A binder for this site on a metallopeptidase family protein from the PVC group has to cover two kinds of chemistry at once. Two helices and a neighbouring strand offer alanines, larger aliphatic side chains and tyrosines, interspersed with amides and a carboxylate. Burying the nonpolar groups is favorable, but burying the polar ones costs energy unless new hydrogen bonds replace those to water.

Target sequence: MAIDWYNLADQEVAAVYAALPSDLRACLASLAVTLESRPTSDEQLEEGDDEDLLGLFVGASFAEVADEAEPLPSAIRLFVENLRDEAEDDPARFRQEVRDTLLHELGHYLGLDEDGLTERGL

Starting nanobody: QLQLVESGGGLVQAGGSMRLSCAASGTILGLEVGWHRQAPGKQRELVAKIGVALTVYDDSVKGRFTISRDNTKNTVYLQMNSLKVEDTAVYYCAAKDGGADYWDYWGQGTQVTVSS

All structures and outcomes here come from computation, and no affinity has been measured. Residues are numbered sequentially along each chain, without an antibody numbering scheme.

In the starting nanobody, the backbones of CDR2 residues V52, A53 and L54 all hydrogen-bond to target D10. V52 rests against target V13, A14, Y17 and V33, A53 against target V33 and L35, and L54 against target Y6, N7 and D10. From CDR1, L29 meets target Y17, R25 and A29. Every mutation is in the binder, and each mutant is built on and compared with the template, the best design so far.

## Mutant 1: K49L and G99Y

Together, K49L in CDR2 and G99Y in CDR3 are predicted to impair binding. The tyrosine adds packing against target Q11 and A15 and a hydrogen bond to target E12, while the leucine gives up lysine's faint contact with target N7. Binder E32 also comes close to target D10, and repulsion between these carboxylates may offset the gains.

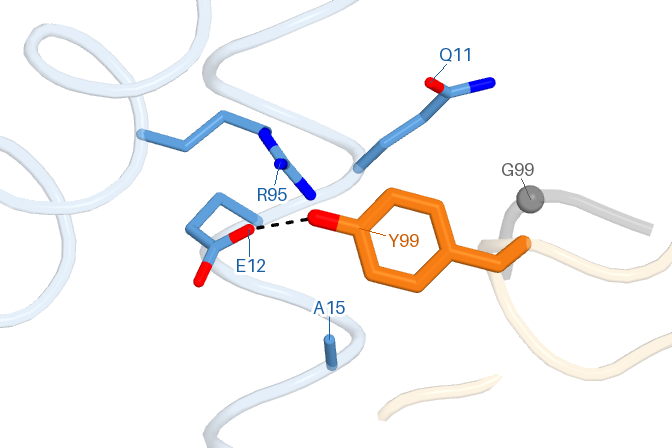
G99Y near target Q11, E12 and A15, with the old side chain in gray, the new one in orange and target residues in blue. Here and below, any dashes link polar atoms that lie close in one sampled model; a bond that most other predictions lack is treated as absent in the text.

## Mutant 2: L29I and G51R

With L29I in CDR1 and G51R in CDR2, predicted affinity is lower. The mutant cannot be placed reliably, so its contacts are unknown. Isoleucine's earlier branch may fit target Y17, R25 and A29 less well, or arginine may be awkward where glycine only grazes target D10.

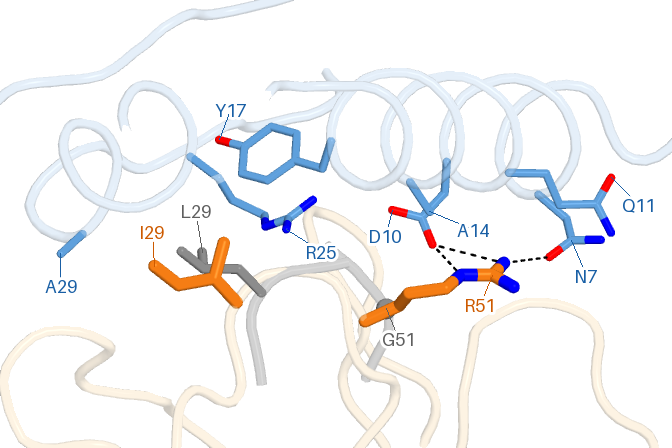
L29I and G51R with target D10, Y17, R25 and A29.

## Mutant 3: A53K and G99Q

Combining A53K with G99Q lowers predicted affinity sharply and leaves no dependable model of the complex. A53 lies against target V33 and L35, a poor setting for a long, charged side chain. The glutamine, replacing a glycine near target Q11, may also contribute.

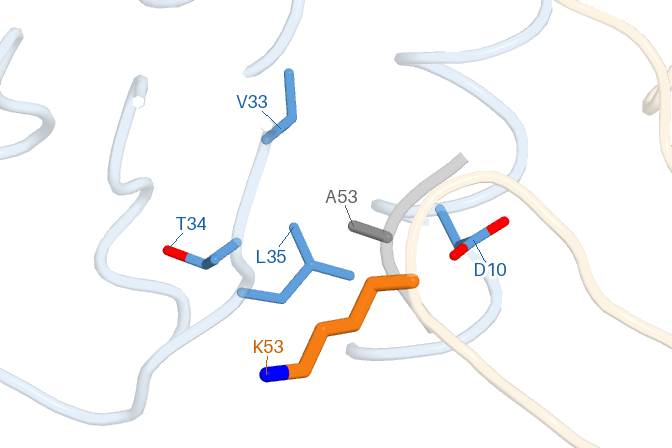
A53K beside target D10, V33, T34 and L35.

## Mutant 4: G98P

G98P in CDR3 leaves predicted affinity about the same and is not kept. Proline turns a marginal contact with target A14 into nonpolar packing, but binder E32 again approaches target D10. The two effects may cancel.

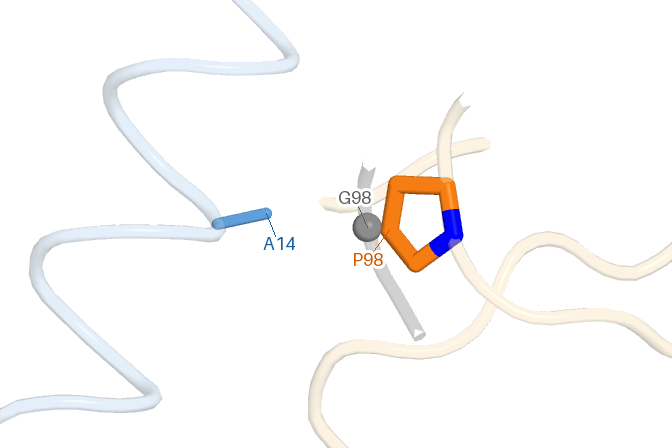
G98P next to target A14.

## Mutant 5: L54F and G98K

The pair L54F and G98K greatly underperforms in silico, with no well-defined binding mode. A rigid ring may not fit leucine's place against target Y6, N7 and D10, and lysine brings a charge near the methyl group of target A14. Either could be responsible.

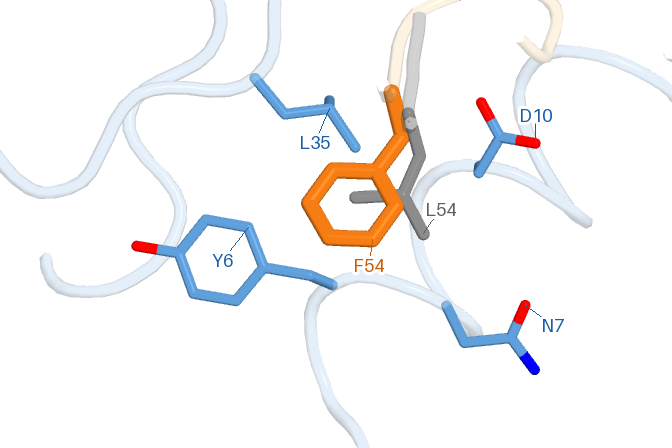
L54F among target Y6, N7, D10 and L35.

## Mutant 6: G51M and V52K

G51M with V52K is predicted to impair binding severely, and the binder's position becomes uncertain. Lysine plausibly disrupts valine's hydrophobic contact with target V13, A14, Y17 and V33, though the effect of methionine near target D10 cannot be separated out.

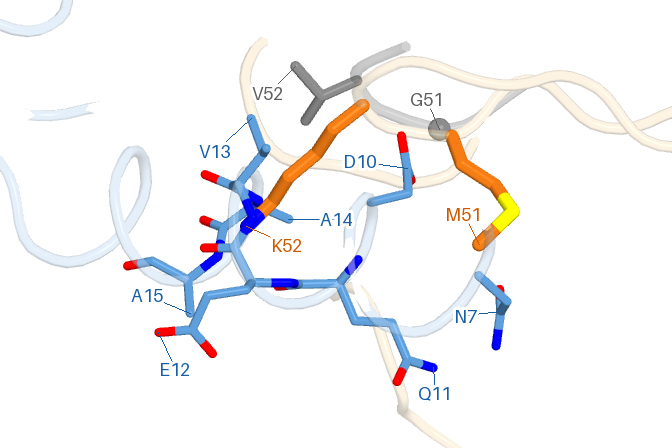
G51M and V52K laid onto the template's pose, near target D10, Q11, V13 and A14.

## Mutant 7: G51Y and A53K

When G51Y accompanies A53K, predicted affinity decreases steeply and no reliable complex emerges. Both mutants containing K53 fare very poorly, which suggests that the target's nonpolar strand disfavors lysine. Tyrosine could also crowd target D10.

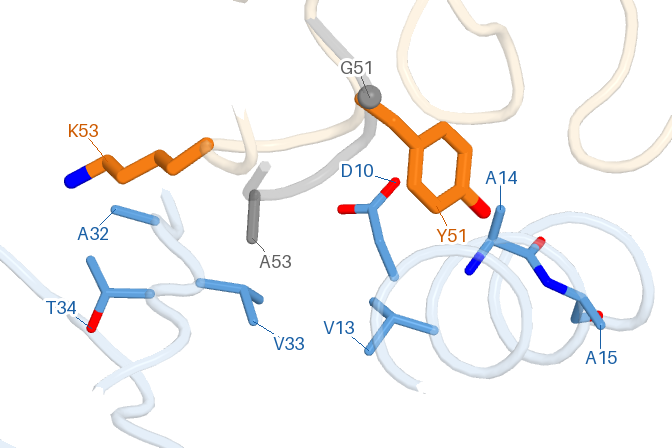
G51Y and A53K laid onto the template's pose, near target D10, A14, V33 and T34.

## Mutant 8: K49R

K49R is predicted to improve binding. Lysine only brushes target N7, whereas arginine hydrogen-bonds to it. The charge is unchanged, so the gain probably comes from the longer reach and additional donors of the guanidinium group. This mutant becomes the template.

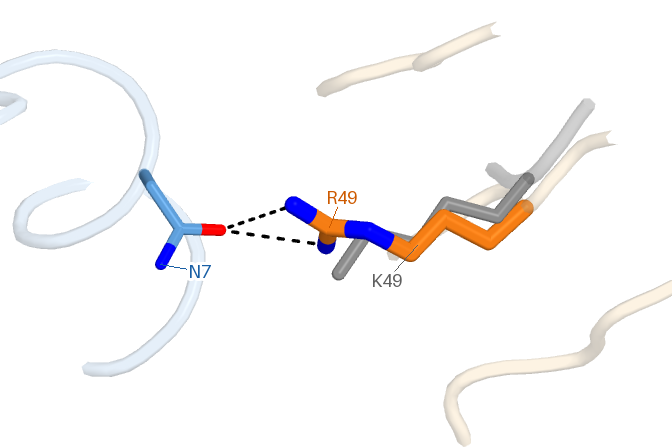
K49R beside target N7.

## Mutant 9: L29F and R49K

With L29F and the reversion R49K, predicted affinity is far lower, and the contacts cannot be assigned. The reversion removes the arginine that bonds to target N7, which likely explains part of the loss. Phenylalanine may also be too bulky for leucine's place against target Y17, R25 and A29.

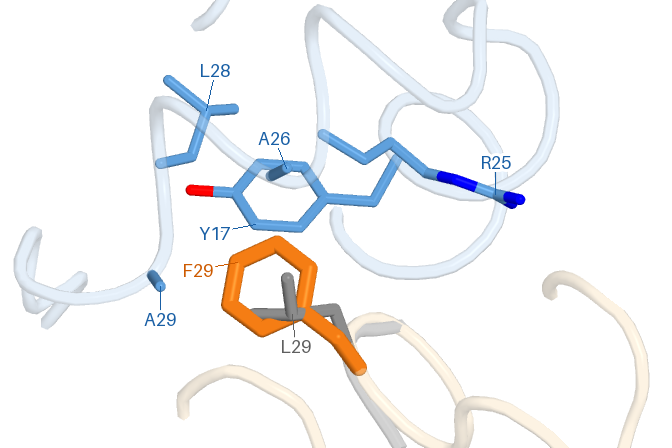
L29F among target Y17, R25, L28 and A29.

## Mutant 10: G98Y

G98Y underperforms the template by a wide margin in silico. Where glycine hardly reaches target A14, tyrosine packs against target D10, Q11 and A14 and hydrogen-bonds to D10. However, binder R49 loses its bond to target N7, and binder L29 loses target A29. The ring appears to make its contacts at the expense of the wider interface.

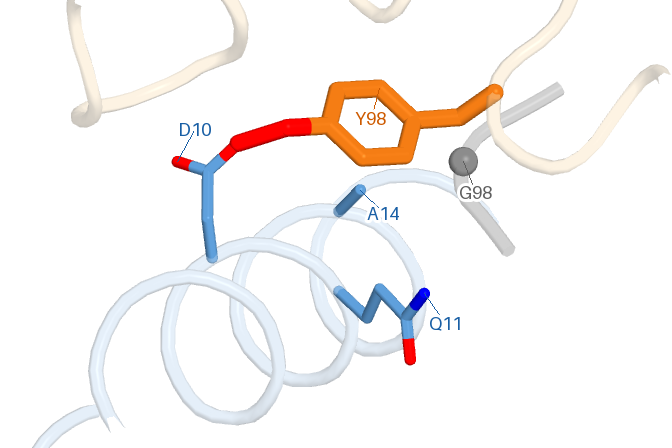
G98Y with target D10, Q11 and A14.

## Mutant 11: G30D and G51L

With G30D in CDR1 and G51L in CDR2, predicted affinity increases. Two glycines with little contact give way to an aspartate against target Y17 and A18 and a leucine against target D10, Q11 and A14. This added packing seems to outweigh three lost contacts: binder L29 with target A29, binder R49 with target N7, and binder A53 with target V33. Neither mutation can be credited alone, and both enter the template.

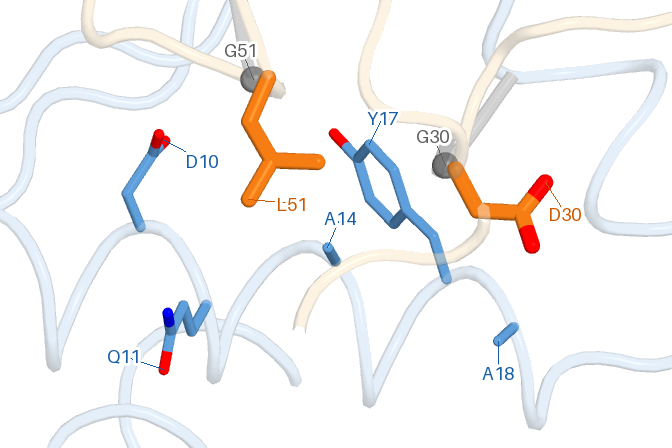
G30D and G51L along target D10, Q11, A14, Y17 and A18.

## Mutant 12: V56N and G98A

V56N in CDR2 plus G98A greatly decreases predicted affinity, leaving the complex unresolved. Neither position has a stable contact with the target in the template, so the contacts do not explain this result.

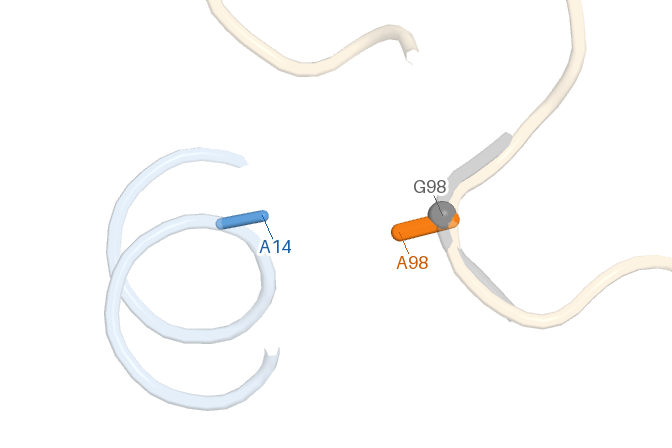
G98A laid onto the template's pose, near target A14.

## Mutant 13: L51G and G98V

The combination of L51G and G98V outperforms the template in silico. V98 takes over the patch that L51 vacates, target D10, Q11 and A14. Binder R49 regains its bond to target N7 and binder A53 regains target V33, although binder D30 loses target Y17. Covering this patch from CDR3 may let CDR2 settle more comfortably. Both mutations are carried forward.

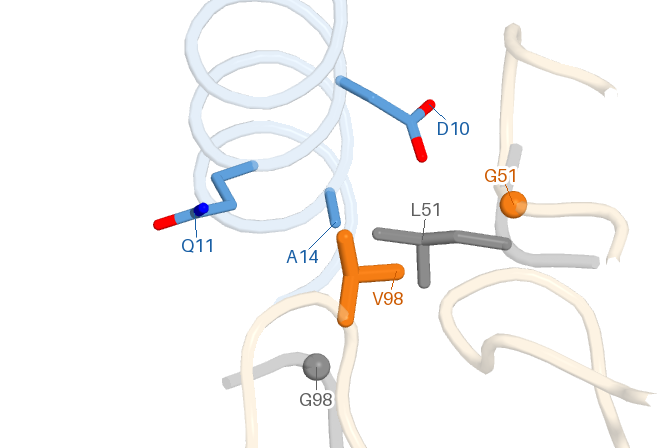
L51G and G98V beside target D10, Q11 and A14.

## Mutant 14: G51P

G51P is predicted to impair binding strongly. Like glycine, proline only grazes target D10, but the surrounding interface shifts. Binder L54 gains backbone hydrogen bonds with target V33 and L35, and binder T72 meets target S30. Meanwhile, binder R49, V52 and L54 lose target N7, V13 and Y6, respectively. Proline's restricted backbone probably reshapes CDR2 at a cost that the new bonds do not repay.

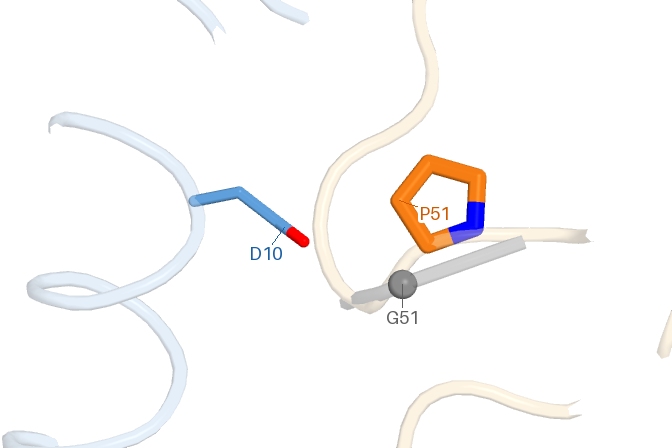
G51P next to target D10.

## Mutant 15: V52F and A53L

V52F and A53L together give a much lower predicted affinity and no trustworthy placement. In the template, V52 fits against target V13, A14 and Y17, and A53 against target V33, T34 and L35. Larger side chains, even hydrophobic ones, may push the loop's backbone away from target D10.

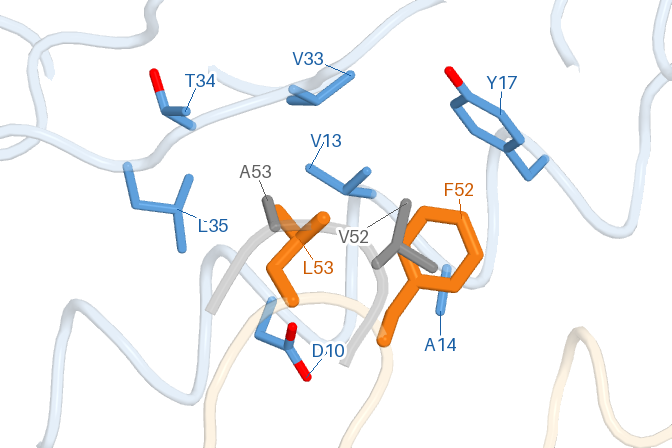
V52F and A53L with target D10, V13, Y17, V33 and L35.

## Mutant 16: V52Y

With V52Y alone, predicted affinity falls steeply, and the model finds no convincing orientation. This mutant isolates position 52 and suggests that valine's space against target V13, A14 and Y17 cannot take a large ring with a polar tip.

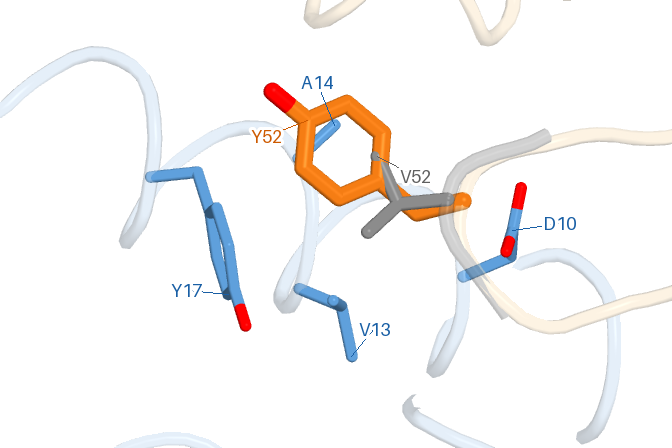
V52Y among target D10, V13, A14 and Y17.

## Mutant 17: L29F and V98P

L29F with V98P substantially underperforms in silico. F29 keeps target Y17 and R25 but loses target L28, and P98 keeps target Q11 and A14 but loses target D10. Both may fit less closely than the branched residues they replace, though their shares of the loss are unknown.

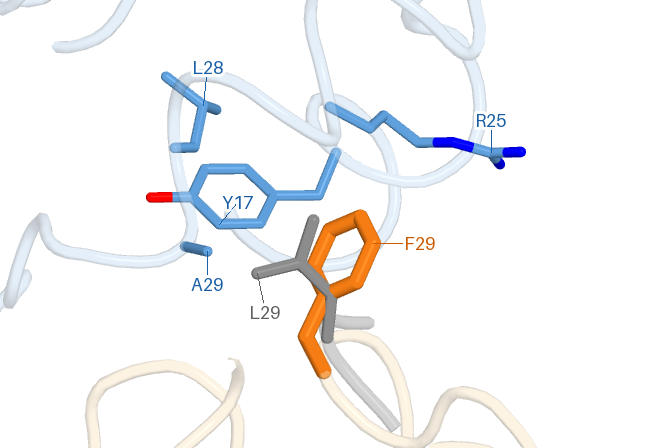
L29F beside target Y17, R25, L28 and A29.

## What the target wants

The best design is mutant 13, which differs from the start by G30D, K49R and G98V and has a far higher predicted affinity.

Final sequence: QLQLVESGGGLVQAGGSMRLSCAASGTILDLEVGWHRQAPGKQRELVARIGVALTVYDDSVKGRFTISRDNTKNTVYLQMNSLKVEDTAVYYCAAKDVGADYWDYWGQGTQVTVSS

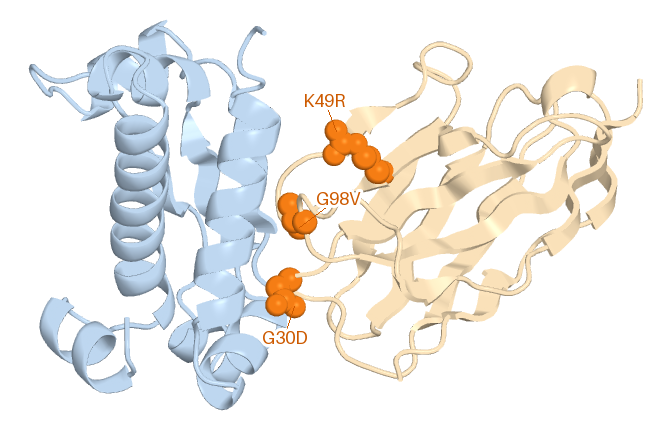
The final complex, with the target in pale blue, the binder in pale orange and the side chains from G30D, K49R and G98V as orange spheres.

The predictions favor a compact, nonpolar CDR2 core of V52, A53 and L54, whose backbone hydrogen-bonds to target D10 while its side chains fit the helix and strand. Around it, they favor arginine at 49 to reach target N7, leucine at 29 against target Y17, R25 and L28, and an aliphatic side chain over target D10, Q11 and A14, best supplied by V98 with glycine at 51. Binder D30 touches target A18, though its own contribution is not isolated, and framework residues N71 and T72 rest on target A29.

The predictions disfavor tyrosine at 52 or 98 and proline at 51. Paired mutations also argue, less directly, against phenylalanine at 29 and against lysine or added bulk in the CDR2 core. Even new hydrogen bonds can accompany lower predicted affinity, so each added contact has to be weighed against those it displaces.